# Reading a nanobody interface with PqqD, replacement by replacement

The starting design is a 116-residue nanobody (VHH) modelled against coenzyme PQQ synthesis protein D (PqqD) from Bacillota. It lays two of its binding loops, CDR1 and CDR3, across a largely helical surface of the target.

Target sequence: MLDLTKKFQLKEEIVLRKIDSKCWALNIENGNQYRLNEVSYLILDSFRDASTVEEMIAIVKKEYAVDKERLIADCSLMIQTAVDKNILKEV

Starting binder: EVQLQASGGGLVQAGGSLRLSCAASRSFFLFARVGWYRQAPGKQRELVASISSDGSTNYPDSVKGRFAISRDNAENTVYLQMNSLKPEDTAVYYCNTEDNFGDNFWGQGTQVTVSS

Computed backbone of the complex, before any changes:
Amino acid sequence: MLDLTKKFQLKEEIVLRKIDSKCWALNIENGNQYRLNEVSYLILDSFRDASTVEEMIAIVKKEYAVDKERLIADCSLMIQTAVDKNILKEV
Amino acid sequence: EVQLQASGGGLVQAGGSLRLSCAASRSFFLFARVGWYRQAPGKQRELVASISSDGSTNYPDSVKGRFAISRDNAENTVYLQMNSLKPEDTAVYYCNTEDNFGDNFWGQGTQVTVSS
Repeated sequence: MLDLTKKFQLKEEIVLRKIDSKCWALNIENGNQYRLNEVSYLILDSFRDASTVEEMIAIVKKEYAVDKERLIADCSLMIQTAVDKNILKEV
Repeated sequence: EVQLQASGGGLVQAGGSLRLSCAASRSFFLFARVGWYRQAPGKQRELVASISSDGSTNYPDSVKGRFAISRDNAENTVYLQMNSLKPEDTAVYYCNTEDNFGDNFWGQGTQVTVSS
């Protein structure tokens, strides 16, 4: 289970962009580009400043009618993948 | 780390129906697009249905009106209901998910055979 008190921050080389309703994360250091859905974009955007998982959940729930437990479950893989890809860092 | 299991294939008479299932090993559907593809011998793999994270569906003309994709977020499962099956629908069917970062994961295929 994802620990709600853990903090993450978007890596400084990651630029988030919306272009024509499409969401992207760009690593300006290595040139990698990641196509994001809108929920994933919101999650990464919530981590521009160091934030807890709980703070991110609050932001997402303001925009989406989603069960908290389901959101935590789905975010676990997304956050780990983002860390593995050097998009997020644990702080 | 997401593992996909496709099932529900089999032998069916033309005009019949089958329901395929694609079960995921963990919760991920909030953020994922899921697709069903098929591949007949000697042919390229083709998309037959997709469902995006917001529930929007897409079908090629060859199956539109006959196939329906749906999902059950509580069961981490996506379904393909195939109706009015034709011999040309005979193929190995695969499910696939594209994660939030553009990486694709494929399930093992399930054989669908439609006899005349």

Every structure and outcome here comes from computed models of the complex, and none is measured. Numbering runs sequentially along each chain and follows no antibody scheme.

In the binder's CDR3, Phe101 nestles among target Tyr34, Leu36, Met78, Thr81, Ala82, Lys85 and Ile87, a mostly nonpolar pocket. Beside it, binder Asn100 hydrogen-bonds to target Ser40, and binder Asp103 forms a salt bridge with target Lys85. In CDR1, Ser27, Leu30 and Phe31 gather around target Asp74, while the binder's framework residues Asn73 and Asn76 hydrogen-bond to target Arg70.

Each mutant is made from, and compared with, the best design so far, called the parent. All replacements are in the binder.

## S27D, S53W and D103W

With S27D, S53W and D103W, the binder is predicted to rank below the parent. Binder Ser27 had hydrogen-bonded to target Asp74, so an aspartate here would bring two negative charges together. D103W gives up the salt bridge to target Lys85, and S53W puts a large ring where serine only grazed target Asn37. The mutant has no reliable pose, and the blame cannot be divided among the three.

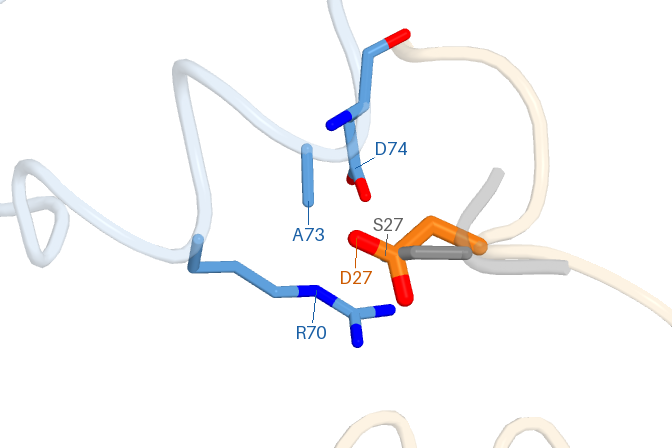
S27D overlaid on the parent's pose, with the old side chain in gray, the new one in orange, and target Arg70, Ala73 and Asp74 in blue. Only one of the repeated predictions is pictured each time, with dashes for its possible hydrogen bonds; some don't hold up in repeat predictions, and the text doesn't count them.

## F28G

Introducing F28G leaves the predicted affinity about where it was. Binder Phe28 only brushes target Arg70, Asp74 and Leu77, which suggests that its ring contributes little, although the mutant's own placement is uncertain. The parent stays.

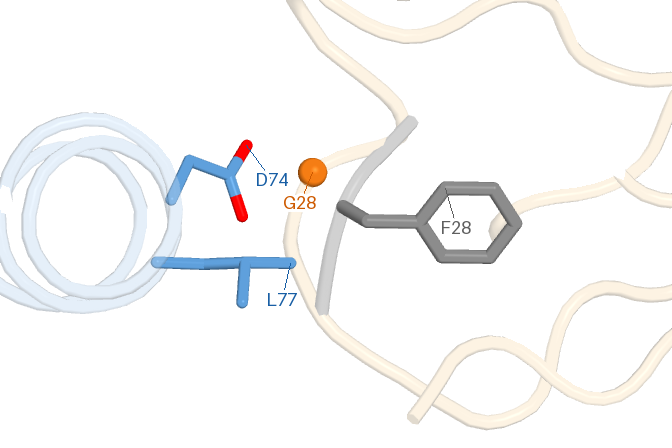
F28G beside target Asp74 and Leu77.

## D54T

Modelled binding after D54T is probably worse than the parent's. Binder Asp54, in CDR2, has no consistent partner on the target, and the mutant cannot be placed with confidence, so the contacts do not explain the result. The parent is kept.

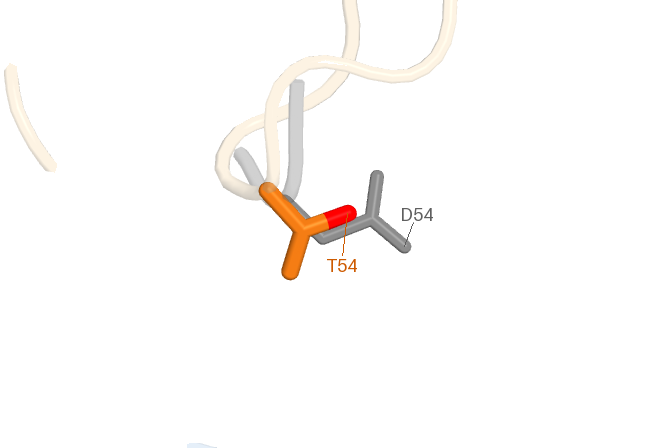
D54T overlaid on the parent's pose, with no target residue near enough to draw.

## F31D

Against this target, F31D is a predicted impairment. Binder Phe31 rests against target Val39 and Asp74 while its backbone hydrogen-bonds to target Asn37. No dependable pose emerges for the mutant, but a carboxylate would plausibly be unwelcome between a nonpolar valine and another acid. The replacement is dropped.

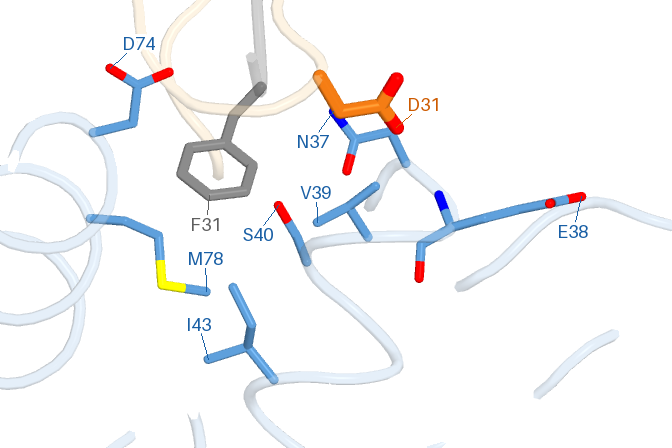
F31D overlaid on the parent's pose, near target residues including Asn37, Val39 and Asp74.

## F101G

F101G is expected to bind more loosely than the parent. Glycine has no side chain to offer the pocket lined by target Tyr34, Met78 and Ile87, and the mutant finds no clear position. Burying nonpolar surface away from water is a major driving force in binding, so the emptied pocket is the likely cause. The parent stands.

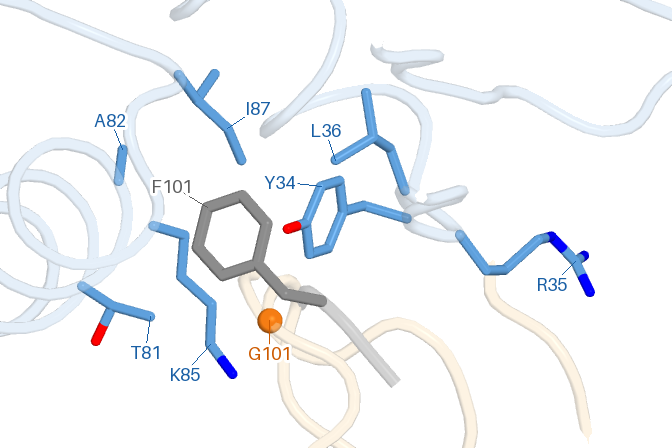
F101G among target residues including Tyr34, Leu36, Thr81 and Ile87.

## S53G

With S53G, the binder ranks alongside the parent in the predictions. The faint contact between binder Ser53 and target Asn37 disappears, and binder Leu30 picks up contact with target Arg70. The serine side chain seems to add little, but removing it brings no advantage, so the parent is retained.

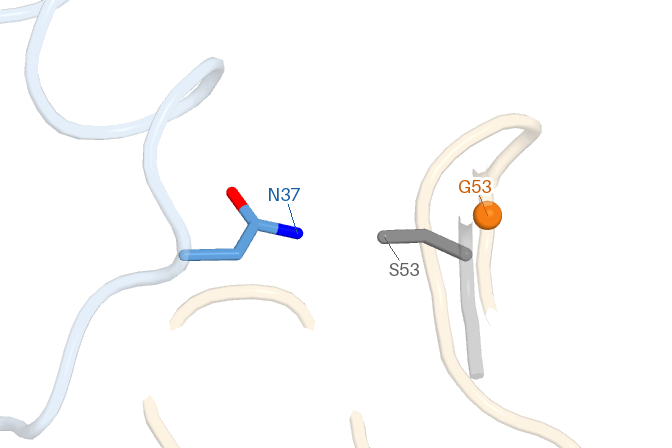
S53G next to target Asn37.

## F28K, A32K and F101D

Introducing F28K, A32K and F101D lowers the computed affinity and leaves the pose unresolved. Binder Phe28 and Ala32 had made only glancing contacts, whereas Phe101 had filled the pocket. Burying an aspartate there would mean stripping water from a charge, which makes F101D the natural suspect, though either lysine could contribute. None is kept.

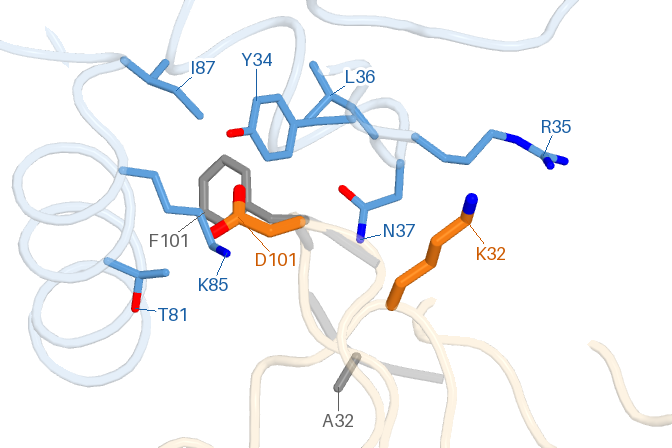
F101D and A32K overlaid on the parent's pose, with target residues including Tyr34, Arg35, Asn37 and Lys85.

## F31N, R33H and F101W

Predicted binding after F31N, R33H and F101W is better than the parent's. Binder Trp101 occupies the same pocket as the phenylalanine, keeping its partners except target Leu36. Binder Asn31 preserves the backbone hydrogen bond to target Asn37 but lets go of target Val39 and Asp74. Meanwhile, binder Leu30 gains nonpolar contacts with target Val39, Ile43 and Met78. Binder position 33 makes no lasting contact before or after.

The larger indole ring may fill the pocket better, and a smaller residue 31 may leave room for Leu30 to settle, but no single replacement can be credited. All three pass into the new parent.

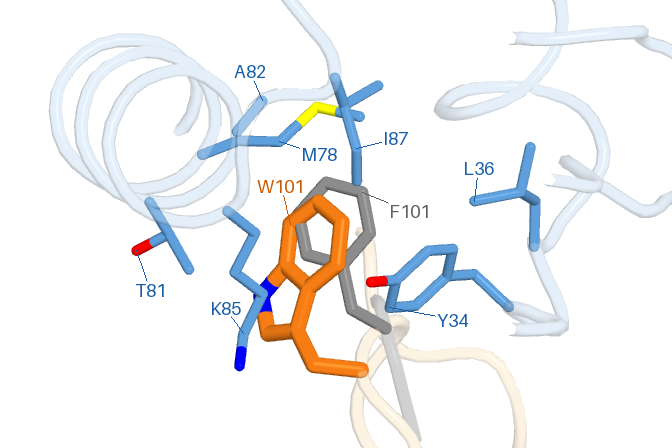
F101W surrounded by target Tyr34, Leu36, Met78, Thr81, Ala82, Lys85 and Ile87.

## L30Q, N31A and W101R

Together, L30Q, N31A and W101R are a large predicted impairment, with no trustworthy pose. Glutamine brings a polar amide to the patch around target Val39, Ile43 and Met78, and arginine brings a positive charge to the pocket beside target Lys85. Alanine could in principle keep the backbone bond to target Asn37. Spoiling two nonpolar anchors at once is a reasonable explanation, and the parent stays.

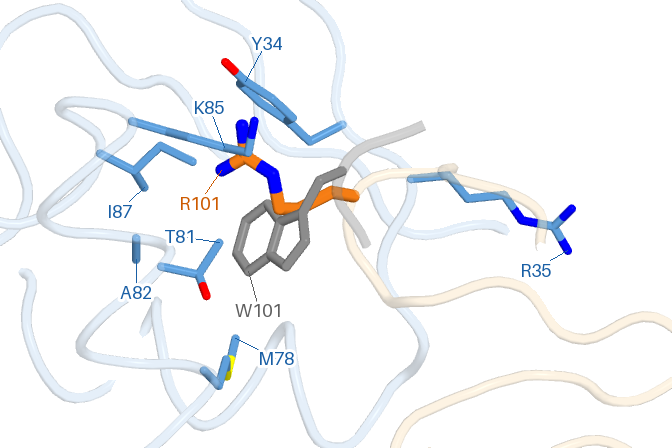
W101R overlaid on the parent's pose, among target residues including Tyr34, Met78 and Lys85.

## D54T on the Trp101 parent

D54T is now expected to bind more tightly than the parent, and it is carried forward. Binder Asp54 had no regular contact, while Thr54 lightly touches target Glu38 and Tyr64. Removing a negative charge near that glutamate might help, yet the same replacement was probably harmful in the starting design. Its effect seems to depend on the surrounding sequence, in a way these slight contacts do not explain.

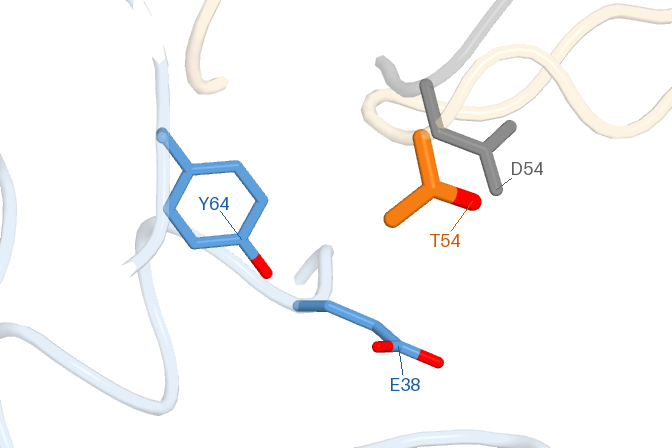
D54T near target Glu38 and Tyr64.

## R26M

With R26M, the binder is predicted to rank far below the parent. Binder Arg26 only skims target Leu77, and the mutant cannot be reliably positioned, so the contacts do not account for so large a loss. The arginine may support the shape of CDR1 or supply useful charge, but this is conjecture. It stays in place.

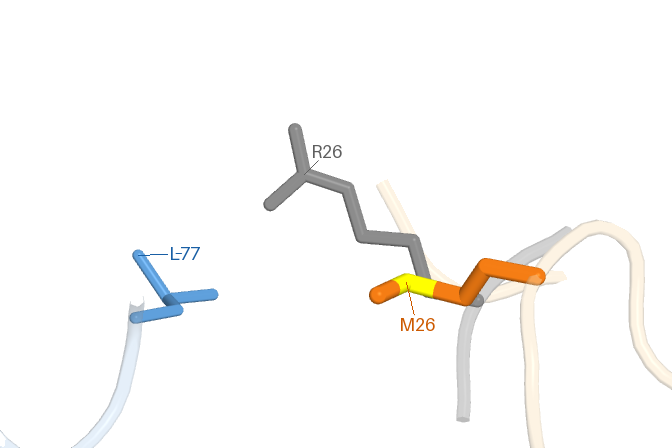
R26M beside target Leu77.

## L30F

Introducing L30F lowers the predicted affinity. Binder Leu30 had fitted against target Val39, Ile43, Asp74 and Met78. In the mutant the pose shifts, and Phe30 leaves target Ile43 and Met78 for Tyr64, Val66, Arg70 and Leu71.

The binder's Phe28 gains a backbone hydrogen bond to target Arg70, and its Phe29 meets target Asp74 and Cys75. However, binder Ser27 loses its hydrogen bonds to target Arg70 and Asp74, and binder residues 29 and 30 lose their backbone bonds to target Asn37. The ring appears too bulky for leucine's niche, and the new contacts apparently do not repay the displacement. Leucine is retained.

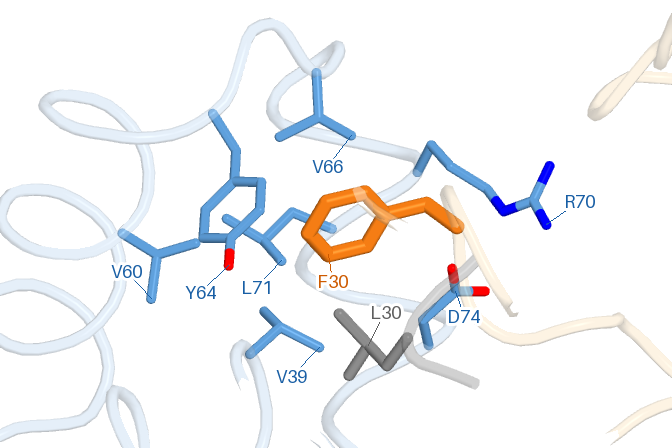
L30F with the parent overlaid on the mutant's pose, near target residues including Val39, Tyr64, Val66 and Asp74.

## S53V

Computed binding after S53V is far better than the parent's. In this parent, binder Ser53 lies against target Asn37, and Val53 extends that contact to target Glu38 and Val39. A compact, branched, nonpolar side chain probably covers surface that serine and glycine leave open. Tryptophan might be too large, though it appeared only alongside other replacements. This mutant becomes the parent.

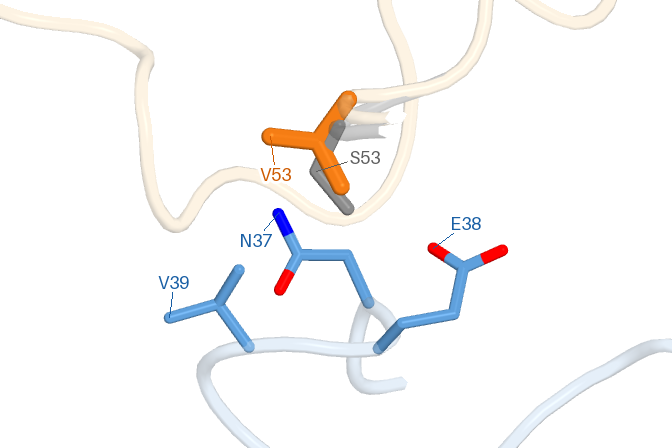
S53V against target Asn37, Glu38 and Val39.

## F28I

On this target, F28I is a predicted wash. Neither phenylalanine nor isoleucine at binder position 28 holds a steady contact, consistent with the earlier indifference to glycine. A residue can belong to a binding loop and still contribute little to the interface. The parent is unchanged.

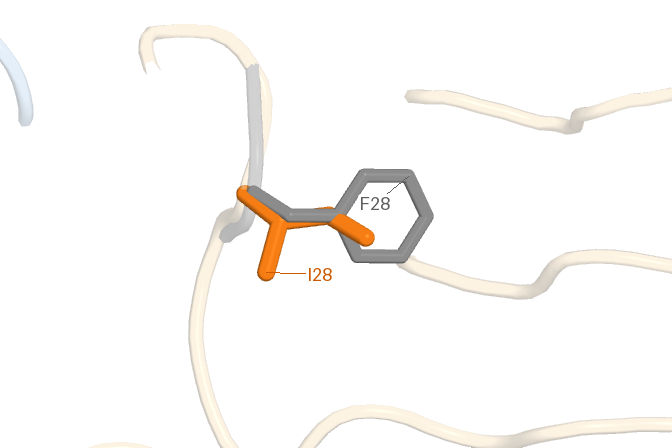
F28I, with no target residue close enough to show.

## A32Y, D99L and N100D

The mutant carrying A32Y, D99L and N100D is expected to bind far more loosely than the parent. Binder Ala32 sits against target Arg35 and Leu36, where tyrosine may not fit. Binder Asn100 hydrogen-bonds to the backbone of target Arg35; if its amide is the donor, aspartate cannot substitute. D99L also removes an acid that just reaches the same arginine. Without a credible pose or separate mutants, these remain possibilities, and all three replacements are discarded.

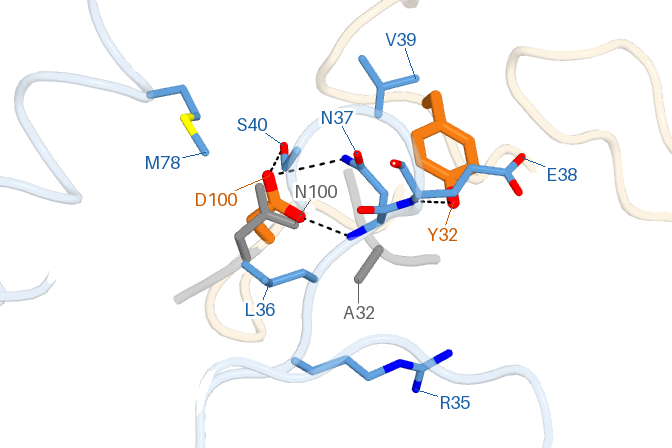
N100D and A32Y near target residues including Arg35, Leu36, Asn37 and Ser40.

## F29L, L30T and S52D

With F29L, L30T and S52D, the binder falls far below the parent in predicted binding, and its placement is uncertain. Binder Phe29 had leaned on target Val39 and Val66, with binder Leu30 reaching target Ile43 and Met78. Smaller side chains, one of them polar, could loosen both fits, while S52D adds an acid near target Glu38. Their separate effects are unknown, and the parent stays.

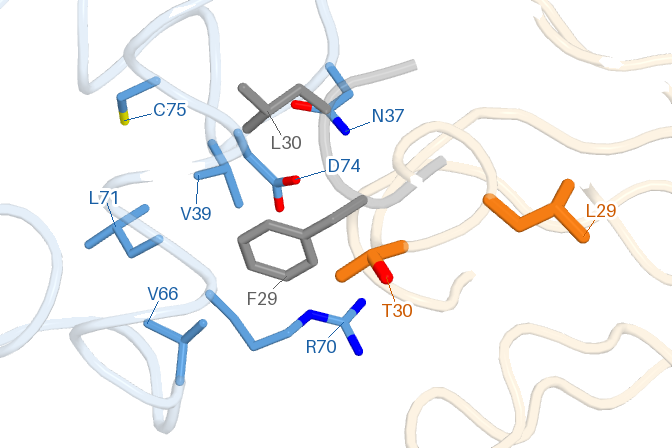
L30T and F29L overlaid on the parent's pose, with target residues including Asn37, Val39, Val66 and Asp74.

## The design with F31N, R33H, S53V, D54T and F101W

The best design overall carries these five replacements. It is predicted to bind far better than the starting design, and its interface is modelled with confidence.

Final binder: EVQLQASGGGLVQAGGSLRLSCAASRSFFLNAHVGWYRQAPGKQRELVASISVTGSTNYPDSVKGRFAISRDNAENTVYLQMNSLKPEDTAVYYCNTEDNWGDNFWGQGTQVTVSS

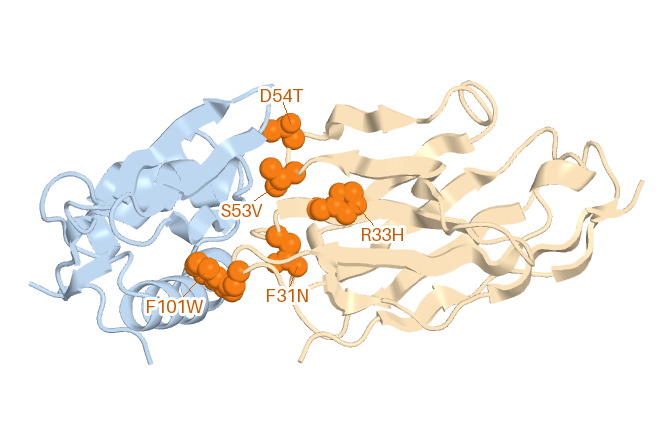
The whole final complex, with the target in pale blue, the binder in pale orange, and side chains that differ from the start as orange spheres.

## What PqqD wants from a binder

The predictions favor nonpolar side chains matched in size to three sites. Binder position 101 suits a large aromatic residue, tryptophan in the best design, in the pocket around target Tyr34, Met78 and Ile87. Position 30 suits leucine, against target Val39, Ile43 and Met78. Position 53 suits valine, across target Asn37, Glu38 and Val39.

Hydrogen bonds surround these anchors in the favored model. The backbone of binder residues 29 to 31 engages target Asn37, binder Ser27 meets target Asp74, binder Asn100 holds the backbone of target Arg35, and the framework binds target Arg70. The predictions also favor keeping binder Arg26 and, more tentatively, Phe29 and a small residue 32. Binder position 28 is tolerant, while the benefit of Thr54 depends on context.

They disfavor emptying the aromatic pocket, enlarging binder Leu30 to phenylalanine, and putting an acid at binder position 31. Mutants with several replacements also caution against a charge at position 101, a polar residue at position 30, and new acids facing target Asp74 or Glu38.